# Shaping a minibinder for a Bacillaceae acyl-CoA thioesterase

A loop methionine, flanked by an asparagine and a lysine, marks this site on an acyl-CoA thioesterase from Bacillaceae. Facing it is a 63-residue minibinder. All structures here are computed rather than measured, as is every verdict on whether binding rises, falls or holds.

Target sequence: MGKSSIRGNEYQTKVNFGDCDPAGIVFYPNFYRWMDQSTHHYFTALGHPTSHLVMKEKIGMPIVEAKCQFHSPLLFDDIVTIHSTIIEMKNKVFTINHDFYKDGKKVAGGYEVRVWCDMSSENMKAVTIPNDIRNAINHTESLV

Starting binder: MRIRRFYFMGFKLVSFDYDDDDYLAIIDPDGRIVSVSRLNSDDPDIDPDEVDDDFLSLLESFR

Computed backbone of the complex, before any changes:
Amino acid sequence: MGKSSIRGNEYQTKVNFGDCDPAGIVFYPNFYRWMDQSTHHYFTALGHPTSHLVMKEKIGMPIVEAKCQFHSPLLFDDIVTIHSTIIEMKNKVFTINHDFYKDGKKVAGGYEVRVWCDMSSENMKAVTIPNDIRNAINHTESLV
Amino acid sequence: MRIRRFYFMGFKLVSFDYDDDDYLAIIDPDGRIVSVSRLNSDDPDIDPDEVDDDFLSLLESFR
């Protein structure tokens, strides 16, 4: 029988000199910048780049909550792998989780809560996430 | 009750829970409430004539 799973995505980046504070470790707001970038990569991997959603479909995904917990420091020249997956998807809102890895160890974890918004008129409003988006996120694995 | 506020394209977005459901209120730059949506359903925007006085008072506090 088949089984369903939520699609994941990996985004890898390298810590630049400009990402670090005077103590030589990553300045914490950069984790939030990386979460945002990883969400963009997630939707690109789905075949629905956020630039196309905004420009052609007039859809925005504003954040209404974001949180990140920091367990271990990241240093200049470190390679960071970010695993992103949608952990909750409701009618007009979704939560995307981001786990940060260095050398196979989790160094931080966070999430973003985002709303699917129609921006085609002067007043934006939350709208239902389309089925093609839902189907792309909920891919099915066959056990056979 | 959790109330979370963000700004996007000049609009104020207020995410909140009420009576075990999740909502989003969108307020324009002039302070007008232009949309109230139930996030956990396909329902259209909330009609102000169909909500109780406590809900209306909460919405007014966001302006």

Each candidate is made from the baseline, the best design so far, and compared with it. Mutations are always in the binder; every residue cited with a number of 60 or above is the target's.

## R4Y/S35L

Problem: Arg4 forms a salt bridge with target Glu65, and Ser35 rests against Lys125. Would R4Y/S35L make the binder better?

Solution: Probably not; it looks far worse. No reliable complex emerges. Losing the charge pair or crowding Lys125 could be responsible.

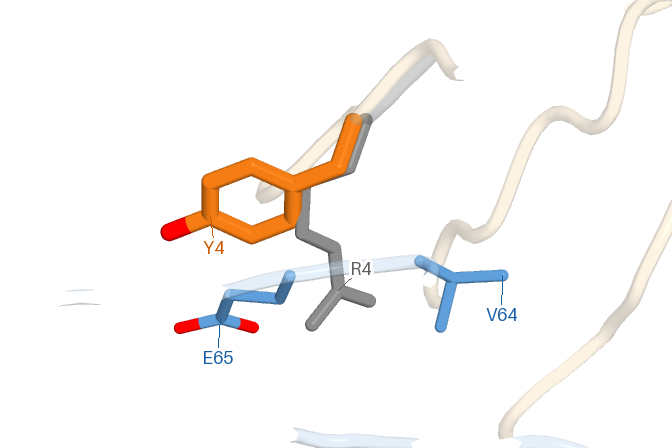
R4Y beside Val64 and Glu65, with the old side chain gray, the new one orange and target residues blue. Each close-up shows one of several predicted models, with close polar atoms joined by dashes; the description keeps to bonds found in a majority of the models.

## F6R/L13E

Problem: Phe6 lies against target Ile63 and Val64, and Leu13 against Pro62 and Val64. Does F6R/L13E compromise binding relative to the baseline?

Solution: Yes, it is predicted to compromise it severely. The binder cannot be placed with confidence, plausibly because burying charges against a nonpolar patch is costly.

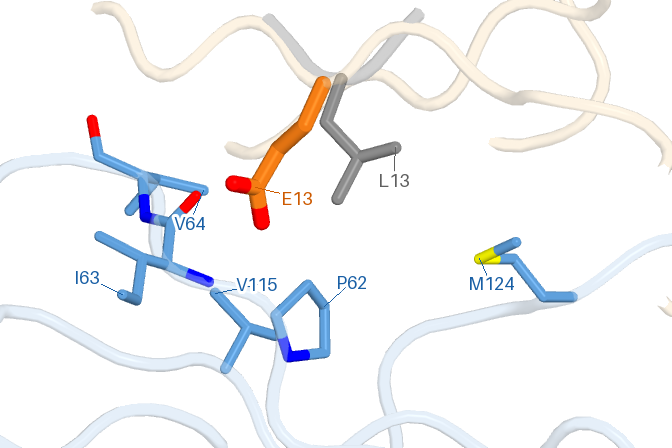
L13E, laid onto the earlier design's pose, near target Pro62 and Val64.

## F11L/L13S/L24F/N40L

Problem: Phe11 contacts target Asn123 and Met124, Leu13 meets Pro62 and Val64, Leu24 meets Val115, and Asn40 meets Lys90. Characterise the effect of F11L/L13S/L24F/N40L on binding.

Solution: Unfavourable: predicted binding suffers greatly. The binding mode becomes uncertain. Ser13 may leave a gap and Phe24 may crowd Val115, though neither effect is isolated.

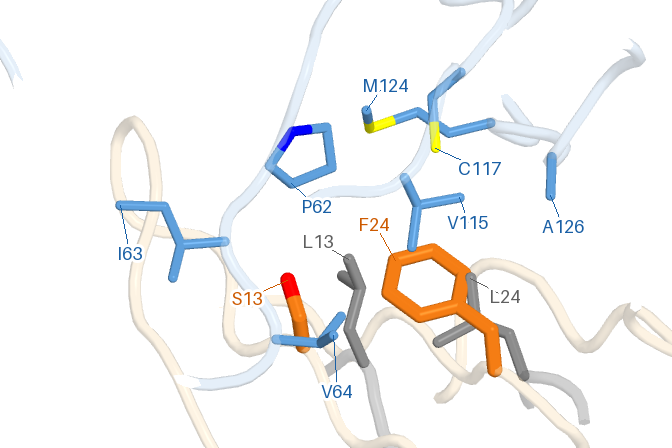
L24F and L13S near target Pro62, Val64 and Val115.

## F6L/V34M

Problem: Phe6 covers target Ile63 and Val64, while Val34 touches Asn123. True or false: F6L/V34M would boost affinity.

Solution: False; predicted affinity goes down. There is no dependable structure to inspect. Leucine may cover the patch less fully than phenylalanine, or the longer Met34 may fit poorly.

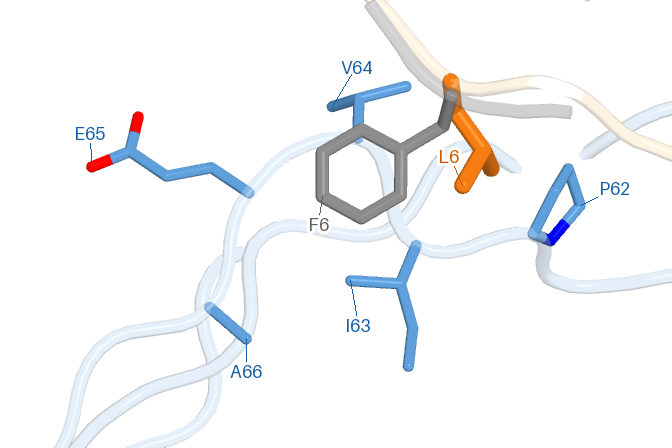
F6L beside target Ile63, Val64 and Glu65.

## R4N/F11Y/S37N/E50K

Problem: Arg4 pairs with target Glu65, Phe11 contacts Asn123 and Met124, and Ser37 grazes Lys92 and Ala126. Glu50 has no lasting target contact. Would R4N/F11Y/S37N/E50K make the binder better?

Solution: Probably, yes, and this candidate becomes the baseline. Asn4 hydrogen-bonds to Glu65, Tyr11 bonds to the Glu122 backbone while still covering Met124, and Asn37 settles against Ala126. Lys50 stays unengaged. Elsewhere, binder Ser35 gains a hydrogen bond to the Met124 backbone, and Asp45 a salt bridge with Lys125. A closer grip on this target loop may explain the gain, but no single mutation can claim it.

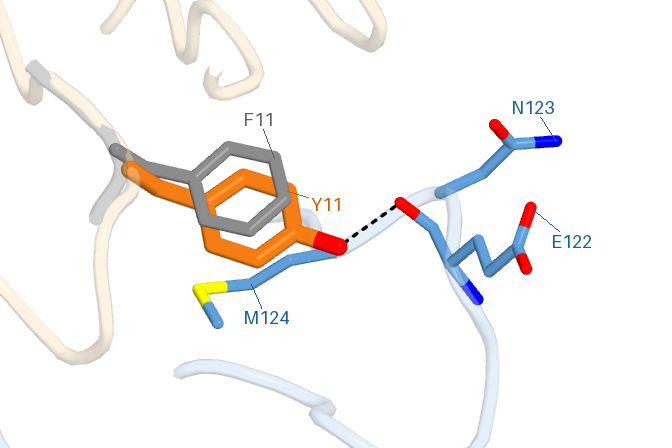
F11Y beside target Glu122, Asn123 and Met124.

## P29S/V34A

Problem: Pro29 makes no consistent target contact, and Val34 leans on target Asn123. Does P29S/V34A compromise binding relative to the baseline?

Solution: No, predicted binding roughly matches it, and the baseline stays. Ala34 still reaches Asn123. The salt bridge from Asp45 to Lys125 disappears, suggesting that it contributes little.

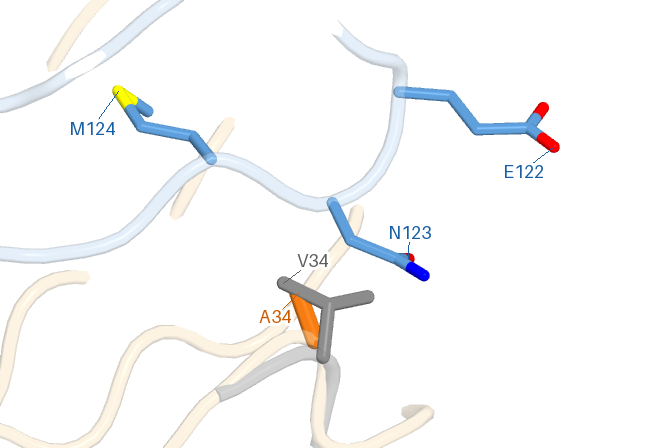
V34A near target Asn123 and Met124.

## M1P/D45P

Problem: Met1 has no regular partner on the target, while loop residue Asp45 pairs with Lys125. Characterise the effect of M1P/D45P on binding.

Solution: Favourable: predicted binding improves, and both mutations are carried forward. Pro45 nestles against Lys125, while Pro1 remains unengaged. Binder Asn37 now touches Lys125 and hydrogen-bonds to the Ala126 backbone, and Asp42 packs against Thr128. Hydrogen bonds from Asn4 to Glu65 and from Ser41 to Asn91 are lost, as is Asn40's contact with Lys90. Proline may stiffen the loop in a useful shape, though the two mutations are not separated.

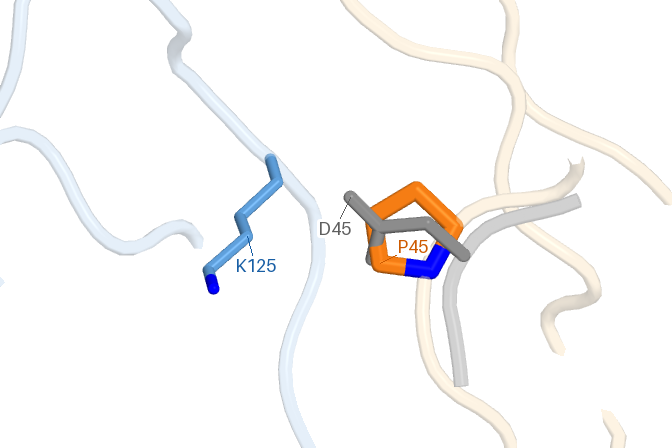
D45P beside target Lys125.

## L24A/N37D/S41T/S57N

Problem: Leu24 contacts target Val115, and Asn37 holds Lys125 and Ala126. Ser41 brushes Asn91, Lys92 and Thr128, while helical Ser57 has no stable target contact. True or false: L24A/N37D/S41T/S57N would boost affinity.

Solution: False; predicted affinity drops sharply. No convincing complex forms. Alanine probably leaves Val115 uncovered, and aspartate lacks the amide with which asparagine can donate a hydrogen bond.

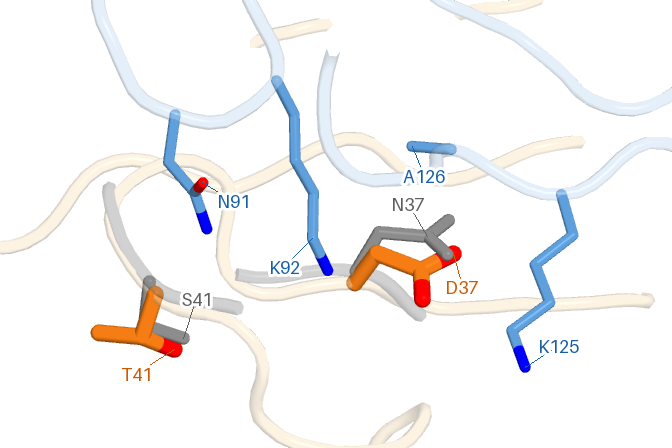
N37D and S41T near target Asn91, Lys92, Lys125 and Ala126.

## F6W/F8K

Problem: On the first strand, Phe6 spans target Ile63, Val64 and Glu65, and Phe8 sits among Gly60, Pro62, Met119 and Met124. Would F6W/F8K make the binder better?

Solution: Probably not; it looks worse. Neither new residue keeps hold of the target, and Tyr11 loses its bond to Glu122. Tryptophan may be too bulky here, and lysine too polar.

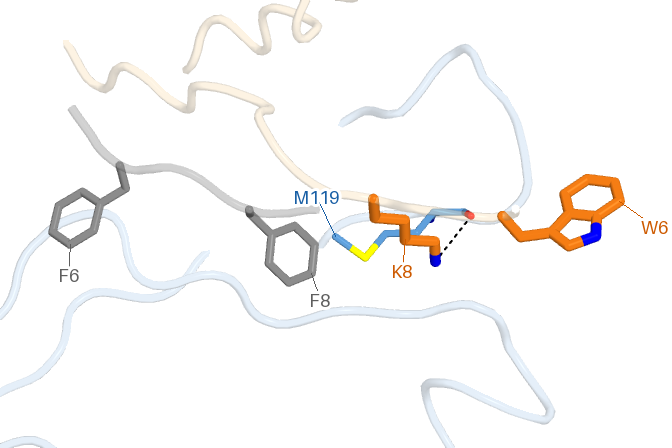
F6W and F8K near target Met119, with the old binder laid onto the new pose.

## L13F/L39A

Problem: Leu13 touches target Pro62. Loop residue Leu39 rests on Val115 and shares a backbone-to-backbone hydrogen bond with Lys92. Does L13F/L39A compromise binding relative to the baseline?

Solution: Yes, modelled binding is badly compromised. The binder's placement is unresolved. Alanine retains the backbone groups, so lost side-chain packing is a likelier cause, perhaps with crowding by Phe13.

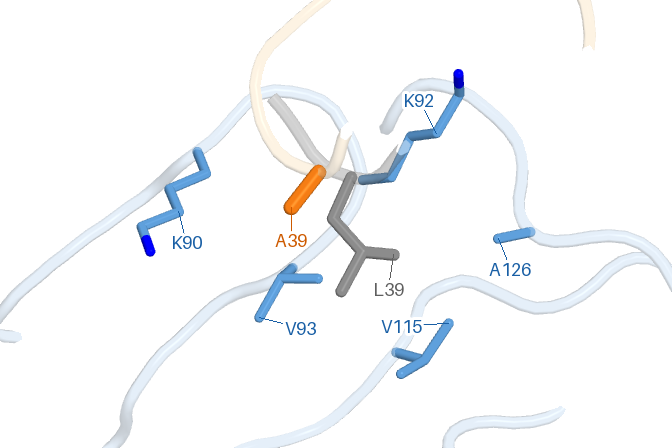
L39A near target Lys92, Val93 and Val115.

## R5V/S41T

Problem: Arg5, on the first strand, has no persistent target contact, and Ser41 skims Asn91, Lys92 and Thr128. Characterise the effect of R5V/S41T on binding.

Solution: Favourable: computed binding improves, making this the baseline. Val5 stays unengaged and Thr41 only grazes Asn91 and Lys92, so the contacts do not explain the gain. Valine's preference for strands might steady the fold.

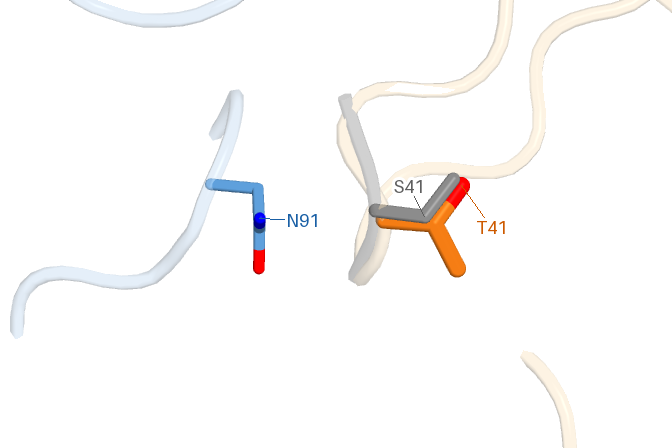
S41T beside target Asn91.

## V34A/D49S

Problem: Val34 meets target Asn123, while loop residue Asp49 has no regular target partner. True or false: V34A/D49S would boost affinity.

Solution: False; predicted affinity stays about level, and neither mutation is kept. Ala34 preserves the Asn123 contact, so valine's extra carbons appear dispensable.

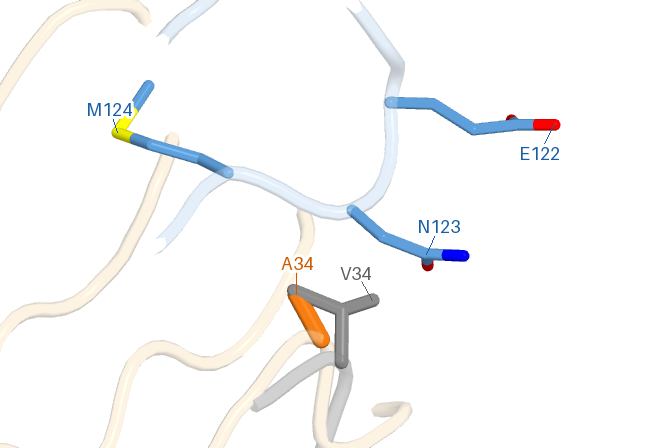
V34A beside target Glu122, Asn123 and Met124.

## L24Y/V34S/R38D/L39Q

Problem: Leu24 and Leu39 both contact target Val115, Val34 touches Asn123, and the backbones of Arg38 and Leu39 bond to Lys92. Would L24Y/V34S/R38D/L39Q make the binder better?

Solution: Probably not; it looks much worse. No trustworthy arrangement is found. Surrounding nonpolar Val115 with polar groups is one plausible cause among several.

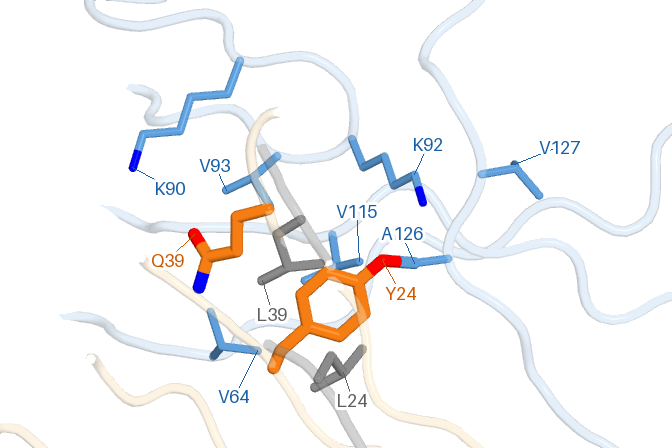
L24Y and L39Q near target Lys92, Val93 and Val115.

## V34A/P48L

Problem: Val34 lies against target Asn123, and loop residue Pro48 makes no sustained target contact. Does V34A/P48L compromise binding relative to the baseline?

Solution: No, it is predicted to bind about as well, and the baseline stands. Alanine again reaches Asn123 and Leu48 gains no partner, which probably explains the tolerance.

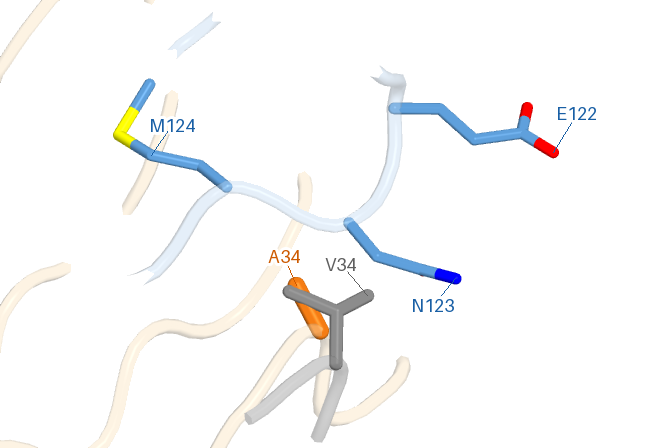
V34A next to target Asn123.

## F8E/L24F/N37G/D42E

Problem: Phe8 contacts target Gly60, Pro62, Met119 and Met124, and Leu24 meets Val115. Asn37 holds Lys125 and Ala126, while Asp42 hydrogen-bonds to Asn91 and Thr128. Characterise the effect of F8E/L24F/N37G/D42E on binding.

Solution: Unfavourable: binding is expected to suffer heavily. The complex is too uncertain to read. A charge between the methionines and removal of the Asn37 amide are both reasonable suspects.

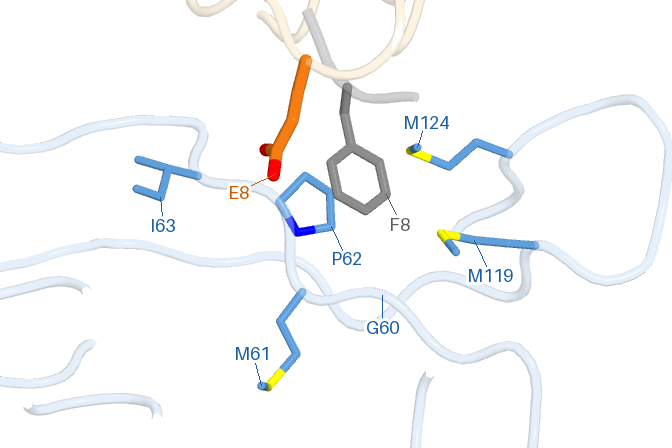
F8E among target Pro62, Met119 and Met124.

## V34Y/L39D

Problem: Val34 contacts target Asn123, while Leu39 covers Val115 and bonds to the Lys92 backbone. True or false: V34Y/L39D would boost affinity.

Solution: False; computed affinity falls steeply. The binder finds no well-defined position. Aspartate probably cannot replace leucine's nonpolar packing, and bulky Tyr34 may add to the cost.

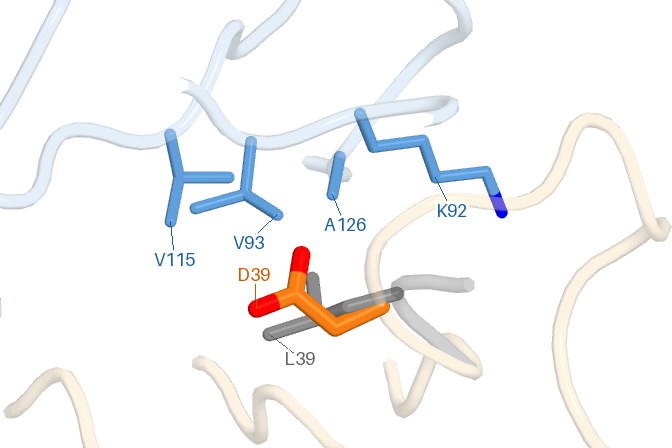
L39D, laid onto the earlier design's pose, near target Lys92, Val93 and Val115.

## S35E/L39A

Problem: Ser35 bonds to the backbone of target Met124 and touches Lys125; Leu39 engages Lys92 and Val115. Would S35E/L39A make the binder better?

Solution: Probably not; it looks far worse. No credible complex results. Every candidate replacing Leu39 has fared badly, suggesting that its packing matters, although other mutations always accompany the change. Here, Glu35 also removes serine's hydrogen-bonding hydroxyl.

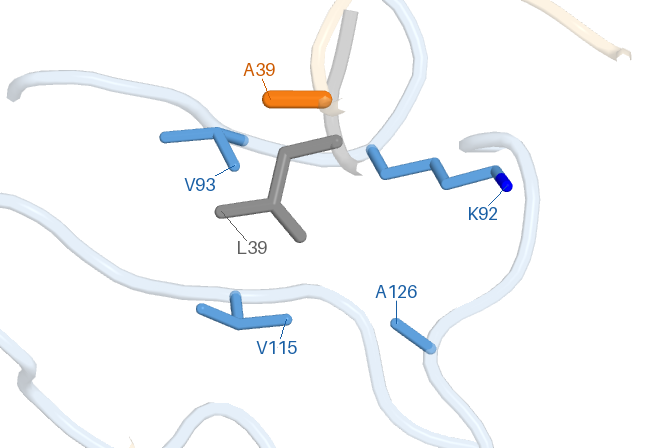
L39A beside target Val93, Val115 and Ala126.

## F6M/L13N

Problem: Phe6 lies across target Ile63, Val64 and Glu65, and Leu13 meets Pro62. Does F6M/L13N compromise binding relative to the baseline?

Solution: Yes, predicted binding is greatly weakened. Met6 retains only Ile63, Asn13 scarcely reaches Pro62, and binder Phe8 loses Met124. Thinner nonpolar coverage seems to loosen the neighbouring packing too.

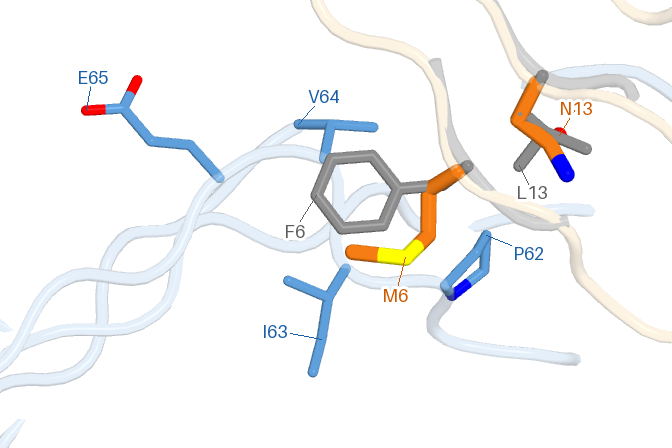
F6M and L13N near target Pro62, Ile63, Val64 and Glu65.

## P1M/D19E/D21E/T41S

Problem: Pro1, Asp19 and Asp21 lack lasting target contacts, and Thr41 brushes Asn91 and Lys92. Characterise the effect of P1M/D19E/D21E/T41S on binding.

Solution: Neutral: predicted binding is essentially unaltered, so the baseline remains. The Ser41 backbone bonds to Lys92, and the other new residues stay unengaged. Reverting positions 1 and 41 at no evident cost hints that D45P and R5V mattered more in their respective pairs.

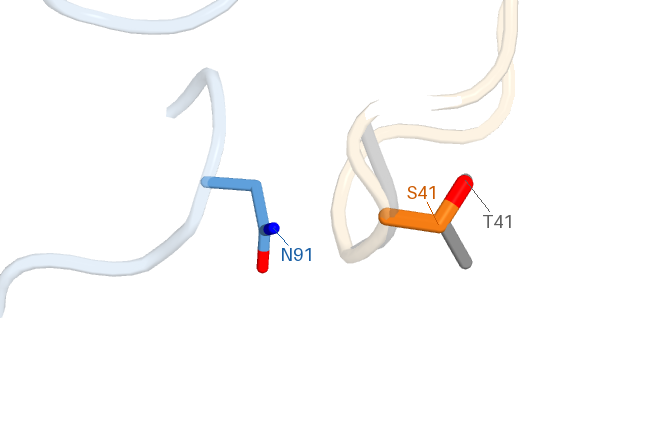
T41S beside target Asn91.

## The best design: M1P/R4N/R5V/F11Y/S37N/S41T/D45P/E50K

The best design combines R4N/F11Y/S37N/E50K, M1P/D45P and R5V/S41T. It is predicted to bind far better than the starting binder, and its interface is modelled with confidence. In it, binder Arg2 forms a salt bridge with target Glu65, and Asn4 hydrogen-bonds to the Val64 backbone.

Final binder: PRINVFYFMGYKLVSFDYDDDDYLAIIDPDGRIVSVNRLNTDDPPIDPDKVDDDFLSLLESFR

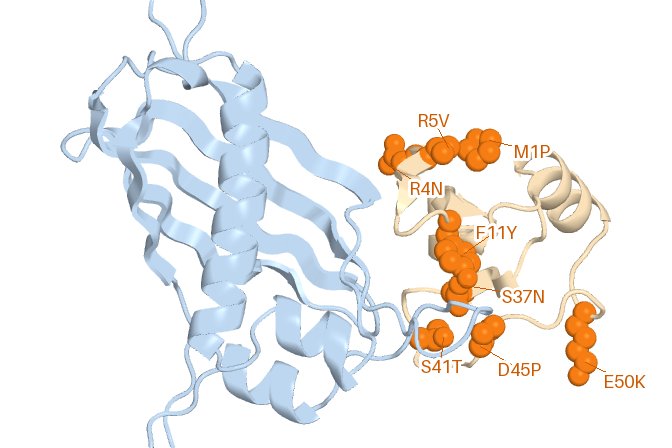
The whole final complex, with the target pale blue, the binder pale orange and side chains that differ from the start as orange spheres.

## What this target wants from a binder

The predictions favour a closely fitted nonpolar centre. Binder Phe6, Phe8 and Leu13 cover the target stretch around Pro62 to Val64, with Phe8 also reaching Met119 and Met124. Leu24 and Leu39 cover target Val115.

Around that centre, they favour hydrogen bonds to the target's backbone: a tyrosine at 11 for Glu122, a serine at 35 for Met124 and an asparagine at 37 for Ala126. Binder Ile26 and Pro45 add packing against the same loop. The backbones of Arg38, Leu39 and Asp43 hold target Lys92, while Asp42 bonds to Asn91 and Thr128. The salt bridges from binder positions 4 and 45 appear replaceable, and position 34 accepts alanine as readily as valine.

The predictions argue against charged, polar or smaller side chains at binder positions 6, 8, 13, 24 and 39, and against larger aromatics at 6, 13 and 24. Because mutations always come in groups, that warning is firmer for the nonpolar centre as a whole than for any single substitution.